The target was a DUF3786 domain-containing protein from an unclassified Nitrospira.

Target sequence: MELLDAYTKLQGKLQRYEEQGWITPCSDSEHSRFLAFAEIDLIPLTRRLTTVLQQAGIPAQTIVKLDDNTMWFGLFMDETWTVGVFLQPLDASSMRLTVRFGWDPSIEESHVLLYRRCTRATFASALERCIDRLLIKPPL

Starting nanobody, numbered sequentially along the chain: DVQLQASGGGSVQAGGSLRLSCVASQNISSFNVMGWYRQVPGSQRERVALINEEGTKYAGSVEGRFTISRDNAKNSIYLQMNNLKPEDSAVYYCRALGPETYWGQGTQVTVSS

Predicted structure:
């Protein structure tokens, strides 16, 4: 048995576990996984939704802060950039989606989204549900 | 933890000018929006001016008289207040908003007739 051939079955299992999101490689941080999902899938969907809202006359804006000191993005639906939905990394397996309904004091709800359950379709649906809640909530 | 220090308030005659400053303890580019708010006793705080990388917004009552600006290198925002009126008298607060919200400790502006 060559030393390099030892544990081949385990290597295969670990790779499958990683693909299914049960484990995360040491080289992946909460920021790098968030950044990869955000840039490829999540931000483009968020920008598309922003455009749809703008075409309906809602003053929506996408805000993106992806740098060394801050890591979040969101969609805000008011002219003051305060009411909306935003996402930030939580840990190696998940991100946090926050819905901000109100102003002073801020009224918020937070949800955990697992990367292994997040697809373009499930994320687009989650954003749409957040927007529905923000549009239907009466003032006061 | 983020700290905001507001300064530059004072007393001035109607028609005069003041400049408020707000210094943040961290990089202000990390916030979604910063701004100035004001409050008279017995009332809720009201928005005066907001700024982010995309632009500025003003309350209708101050538009054309007040100018908000930012200086990323100094981690600061400013409010230039011109043609001040007695109704502008209030405690002025700076605010930073991102995933969390932060308030400065107010600075008093008093405009006399």
């Amino acid at each position: 048995m060559e030393l390099l051939d030892a544990y081949t079955k385990l290597q295969g299992k670990l790779q499958r576990y990683e693909e299914q999101g049960w484990i995360t490689p040491c080289s992946d941080s909460e920021h790098s996984r968030f950044l990869a999902f955000a840039e490829i899938d999540l931000i483009p969907l968020t920008r598309r939704l922003t455009t749809v809202l703008q075409q309906a006359g809602i003053p929506a804006q996408t805000i993106v802060k992806l740098d060394d000191n801050t890591m979040w993005f969101g969609l805000f639906m008011d002219e003051t950039w305060t009411v909306g939905v935003f996402l930030q990394p939580l840990d190696a397996s998940s991100m946090r989606l926050t819905v901000r309904f109100g102003w002073d004091p801020s009224i918020e709800e937070s949800h955990v989204l697992l990367y292994r359950r997040c697809t373009r379709a499930t994320f687009a649906s989650a954003l749409e549900r957040c927007i529905d809640r923000l549009l239907i909530k009466p003032p006061l | 933890d983020v700290q905001l220090q507001a300064s530059g308030g004072g007393s001035v005659q109607a028609g005069g000018s003041l400049r408020l400053s707000c210094v943040a303890s961290q990089n202000i580019s990390s916030f979604n929006v910063m701004g100035w708010y004001r409050q008279v006793p017995g009332s809720q705080r009201e928005r005066v001016a907001l700024i982010n990388e995309e632009g500025t917004k003003y309350a209708g009552s101050v538009e054309g008289r007040f100018t908000i600006s930012r200086d990323n290198a100094k981690n600061s925002i400013y409010l230039q207040m011109n043609n001040l009126k007695p109704e502008d008298s209030a405690v002025y607060y700076c605010r930073a908003l991102g995933p969390e919200t932060y308030w400065g400790q107010g600075t008093q502006v008093t405009v006399s007739s």

All structures and binding effects described here were predicted by computation, and none was measured.

The first candidate carried Arg95Lys, in the nanobody's CDR3, where the arginine lay against target Trp103. The mutation was predicted to weaken binding greatly, and the starting design remained the reference. No reliable pose emerged. Since lysine kept the charge, the arginine's flat guanidinium group may have been what mattered.

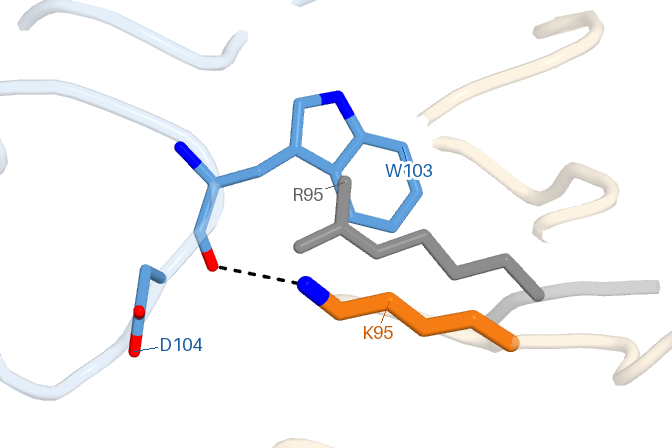
Arg95Lys beside target Trp103 and Asp104, with the old side chain in gray, the new one in orange and target residues in blue. These views use one predicted model apiece and draw its polar contacts as dashes; the description keeps to bonds found in a majority of the models.

Thr101Ser altered a CDR3 residue that had no steady contact with the target. This candidate outperformed the reference in silico and replaced it. The serine settled against target Trp103, while nanobody Arg95 traded that tryptophan for a salt bridge to target Asp104. The backbone of nanobody Phe31 also gained a hydrogen bond to target Lys65, although nanobody Lys57 and Leu97 lost touch with target Glu79 and Thr82, respectively. Removing a methyl group perhaps let the loop seat differently.

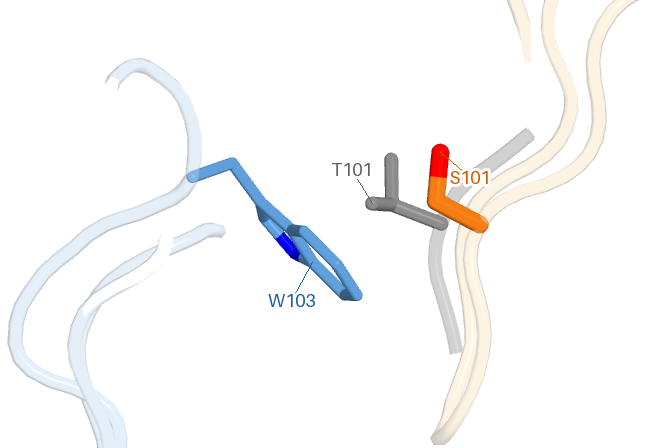
Thr101Ser beside target Trp103.

Also in CDR3, Leu97Tyr replaced a leucine that now rested on target Trp103. Predicted binding fell sharply, and the complex could not be modelled with confidence. A large, rigid ring may not have fitted the space beside the tryptophan.

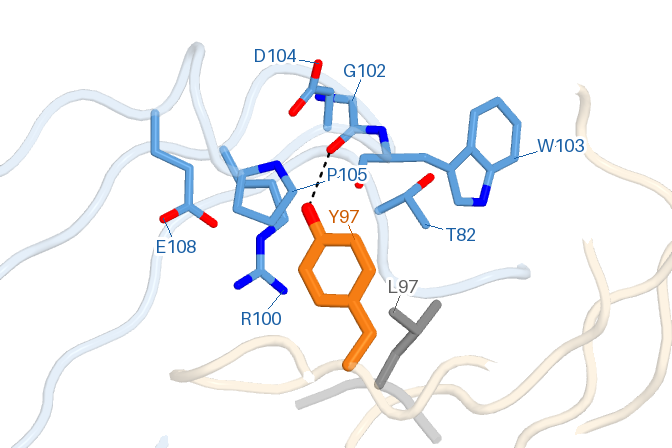
Leu97Tyr among target residues including Arg100, Trp103 and Asp104.

In CDR1, Asn32Leu changed a residue that touched target Trp72 and Phe76 and hydrogen-bonded to the backbone of target Trp81. The candidate underperformed the reference by a wide margin in silico. Leucine contacted all these residues and target Ile63, and nanobody Lys57 regained target Glu79, but the hydrogen bonds from nanobody positions 31 and 32 were gone. Even in hydrophobic surroundings, extra packing apparently could not replace a well-placed amide.

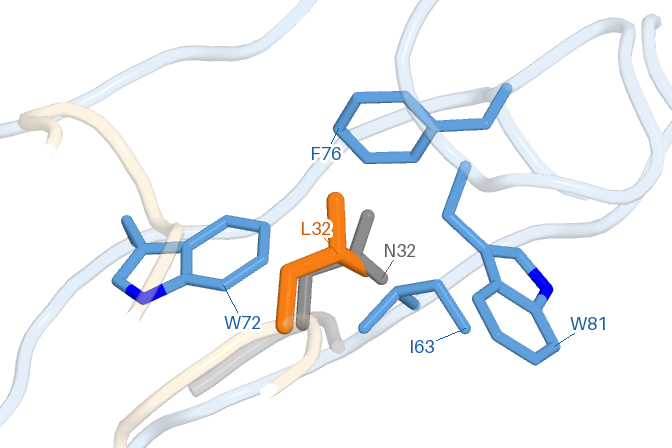
Asn32Leu with target Ile63, Trp72, Phe76 and Trp81.

The next mutation was Glu54Phe, in CDR2, where the glutamate leaned on target Gln61. It was predicted to strengthen binding and was carried forward. The ring kept that contact and extended to target Ile63 and Trp81, while nanobody Lys57 returned to target Glu79. Phenylalanine probably covered a nonpolar patch that the glutamate had left unused.

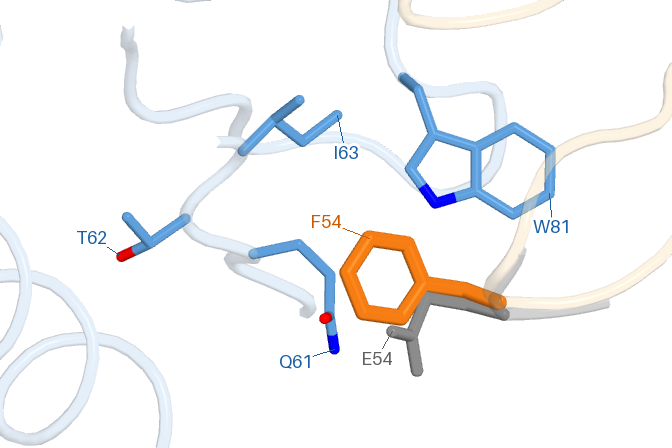
Glu54Phe with target Gln61, Thr62, Ile63 and Trp81.

Glu100Tyr involved a CDR3 glutamate that only grazed target Arg100. Computed binding was essentially unchanged, so the reference was kept. The tyrosine brushed target Gln88, Arg96, Arg100 and Trp103 without settling on any, which suggested a peripheral position.

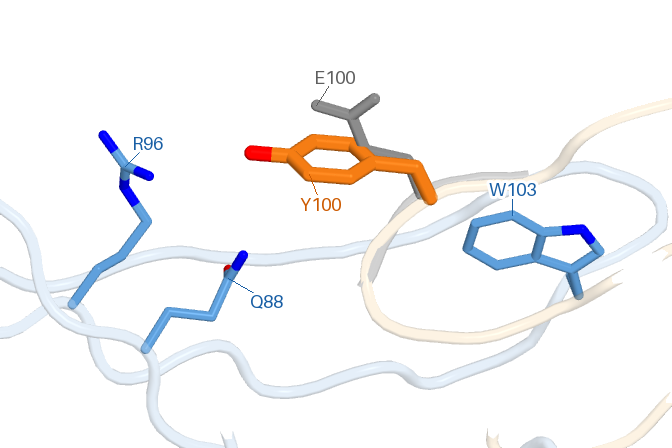
Glu100Tyr near target Gln88, Arg96 and Trp103.

Asn52Leu replaced a CDR2 asparagine lying against target Trp81. A large loss of binding was predicted, with no dependable pose. The asparagine's contact did not explain this, though its polar group may have helped to shape the loop.

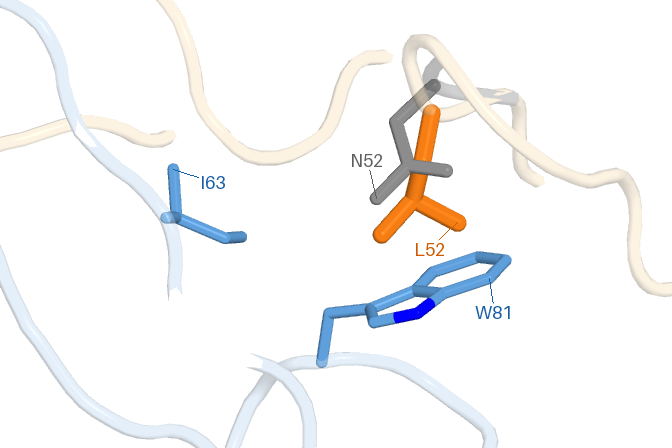
Asn52Leu laid onto the reference pose, near target Ile63 and Trp81.

Leu97Met returned to the CDR3 leucine on target Trp103. In silico this candidate outperformed the reference, and it became the new one. Methionine touched the same tryptophan, and nanobody Ser30 lost a backbone hydrogen bond to target Trp72, so the contacts gave no clear reason for the gain. A flexible, unbranched chain may have followed the indole surface better than either leucine or tyrosine.

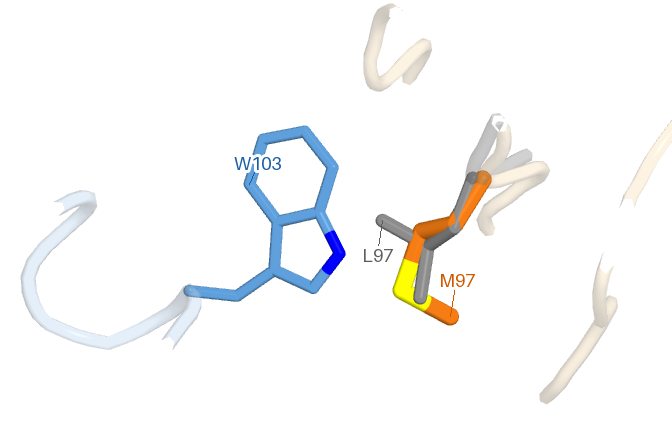
Leu97Met beside target Trp103.

Phe54Glu put glutamate back in place of the CDR2 ring that spanned target Gln61, Ile63 and Trp81. The reversion was predicted to weaken binding and was dropped. Glutamate reached only Gln61, and the backbone of nanobody Gly98 lost its hydrogen bond to target Arg100. The ring's wider coverage thus seemed to matter with nanobody Met97 present too.

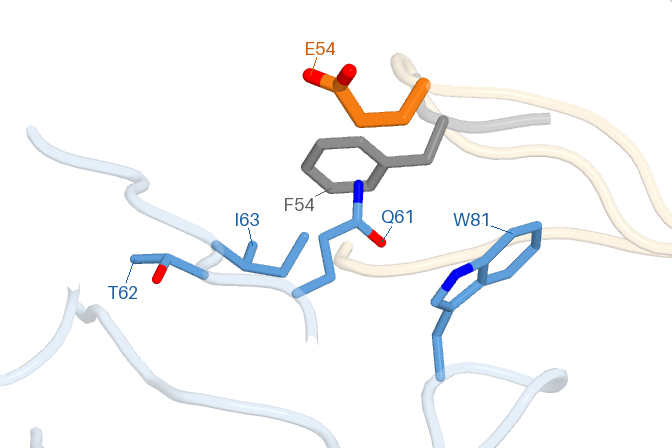
Phe54Glu with target Gln61, Thr62, Ile63 and Trp81.

Phe54Asp exchanged the same ring for a shorter acid. This candidate underperformed in silico. The aspartate and nanobody Asn52 both hydrogen-bonded to target Gln61, and nanobody Ser30 recovered its bond to target Trp72. However, contact from position 54 to target Ile63 and Trp81 disappeared, as did the salt bridge from nanobody Lys57 to target Glu79 and the bond from nanobody Gly98 to target Arg100. The new polar contacts apparently did not repay these losses.

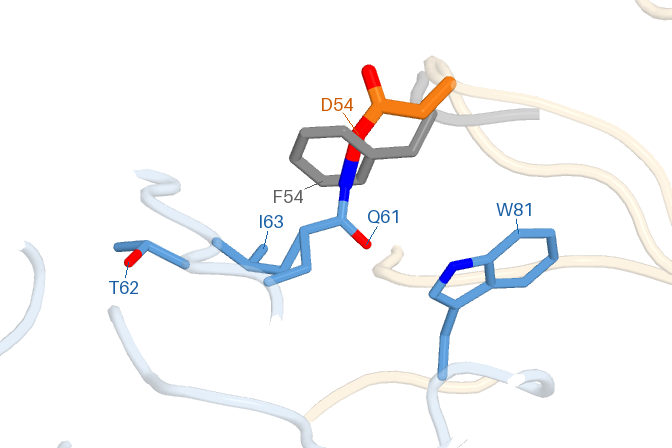
Phe54Asp with target Gln61, Thr62, Ile63 and Trp81.

Further along CDR2, Lys57Tyr changed a lysine that lay against target Trp81 and formed a salt bridge with target Glu79. Modelled binding was much weaker, and the pose was uncertain. Lysine offers a nonpolar stem for the tryptophan and a positive tip for the glutamate, a combination that tyrosine presumably could not replace.

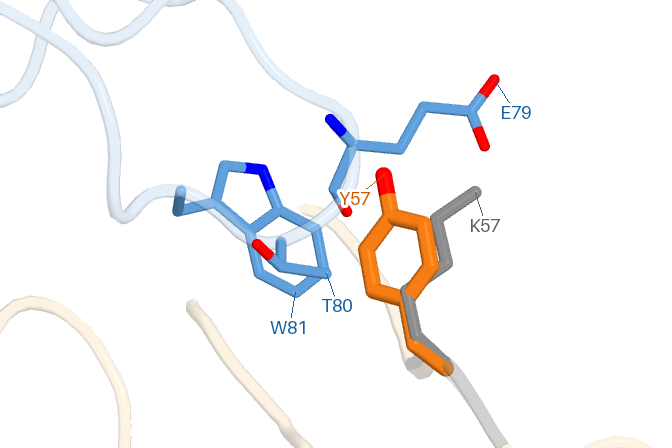
Lys57Tyr laid onto the reference pose, near target Glu79, Thr80 and Trp81.

Val33Asp, in CDR1, replaced a valine nestled against target Trp81. The candidate fell far below the reference in silico and gave no trustworthy pose. Burying a carboxylate against the indole ring would probably have cost it its water without providing a countercharge.

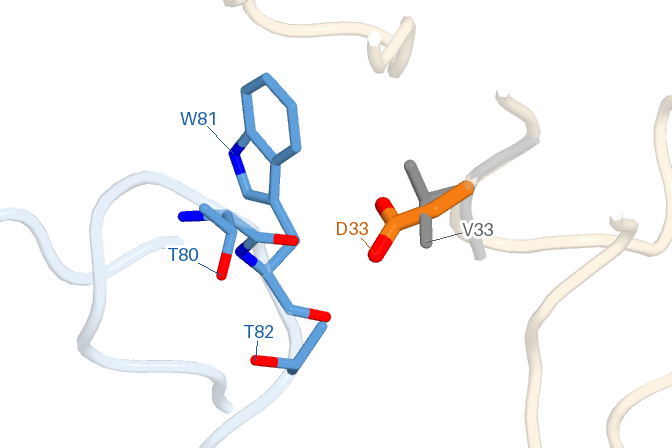
Val33Asp laid onto the reference pose, near target Thr80, Trp81 and Thr82.

Phe31Tyr added a hydroxyl to a CDR1 residue whose link to the target was a backbone hydrogen bond with Lys65. It was predicted to weaken binding severely, and no convincing complex was found. Target contacts did not account for this; the ring may instead have supported the loop from within the nanobody.

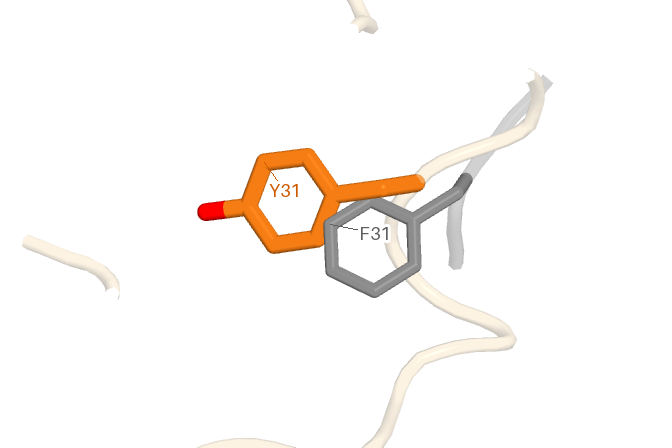
Phe31Tyr, with no target residue close enough to be drawn.

Phe54Met offered a flexible, nonpolar substitute for the CDR2 ring on target Gln61, Ile63 and Trp81. The candidate underperformed the reference in silico. Methionine touched only Gln61, although nanobody Ser30 regained its backbone bond to target Trp72. Like both acids, it missed target Ile63 and Trp81, suggesting that the ring's breadth counted for more than hydrophobicity alone.

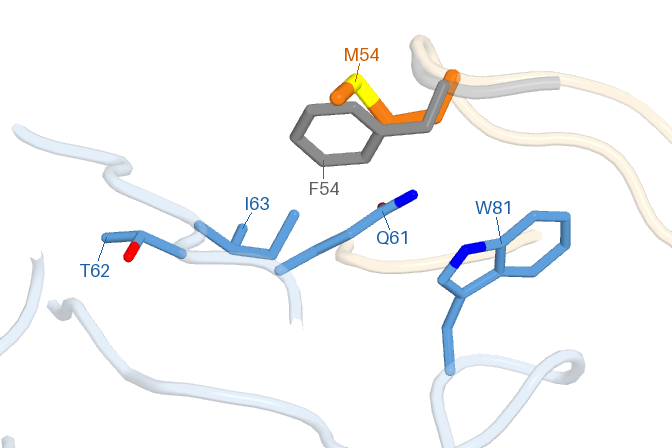
Phe54Met with target Gln61, Thr62, Ile63 and Trp81.

Glu53Tyr replaced the CDR2 glutamate that formed a salt bridge with target Lys65. The predicted result was a steep drop in binding, without a well-defined pose. Losing the charge pair was the likeliest cause, though the added bulk may have contributed.

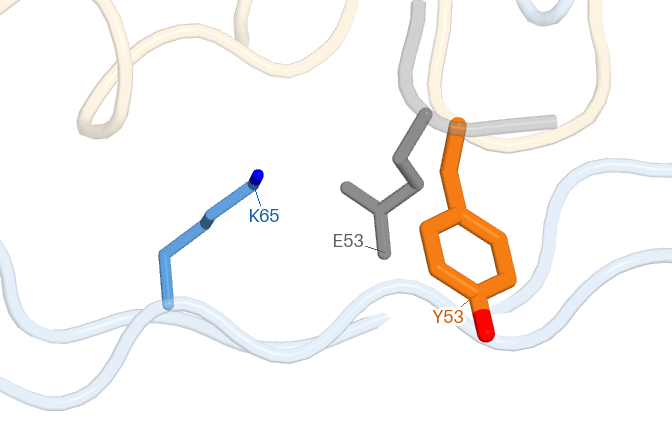
Glu53Tyr laid onto the reference pose, near target Lys65.

In CDR1, Ser30Asn enlarged a residue resting on target Thr70. The candidate performed about as well as the reference in silico and was not adopted. Asparagine kept the same contact, so the site seemed to accept either small polar side chain.

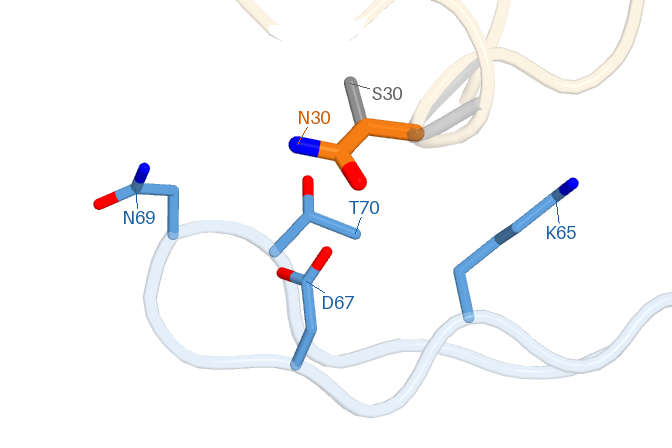
Ser30Asn near target Lys65, Asp67, Asn69 and Thr70.

Asn52Leu, at the CDR2 asparagine on target Trp81, was tried again, now with nanobody Met97 in place. Once more it was predicted to weaken binding greatly, and no reliable pose emerged. The similar result in both backgrounds pointed to a local need for asparagine's shape or polarity.

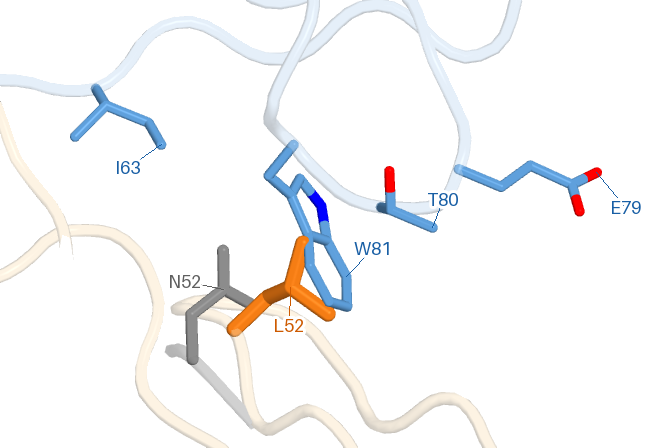
Asn52Leu laid onto the reference pose, near target Ile63, Glu79, Thr80 and Trp81.

The best design was therefore Thr101Ser+Glu54Phe+Leu97Met, which far outperformed the starting nanobody in silico and had a confidently predicted interface.

Its sequence was: DVQLQASGGGSVQAGGSLRLSCVASQNISSFNVMGWYRQVPGSQRERVALINEFGTKYAGSVEGRFTISRDNAKNSIYLQMNNLKPEDSAVYYCRAMGPESYWGQGTQVTVSS

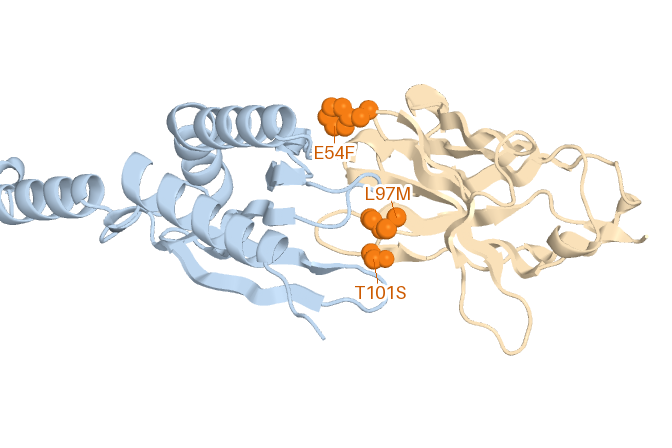
The whole final complex, with the target in pale blue, the nanobody in pale orange and the side chains that differ from the start as orange spheres.

The predictions favored a binder built around two target tryptophans. Target Trp81 was best served by nonpolar Val33, Asn52, the stem of Lys57 and an aromatic ring at nanobody position 54 that also covered target Gln61 and Ile63. Nanobody Asn32 added a hydrogen bond to that tryptophan's backbone while touching target Ile63, Trp72 and Phe76. Target Trp103 suited a flexible methionine at nanobody position 97 and a small serine at 101. Around these, nanobody Glu53, Lys57 and Arg95 paired with target Lys65, Glu79 and Asp104, respectively. Nanobody Gly98 and Pro99, which were never varied, held target Arg100 through their backbones, and the proline also lay on target Trp72, Phe86 and Gln88.

The predictions disfavored acids at nanobody positions 33 and 54, methionine at 54, leucine in place of Asn32 or Asn52, and tyrosine at 31, 53, 57 or 97. Even the conservative lysine at 95 fared poorly, whereas positions 30 and 100 tolerated the changes tried. Overall, they favored closely fitted side chains on the target's nonpolar patches, with the existing charge pairs and polar anchors left intact.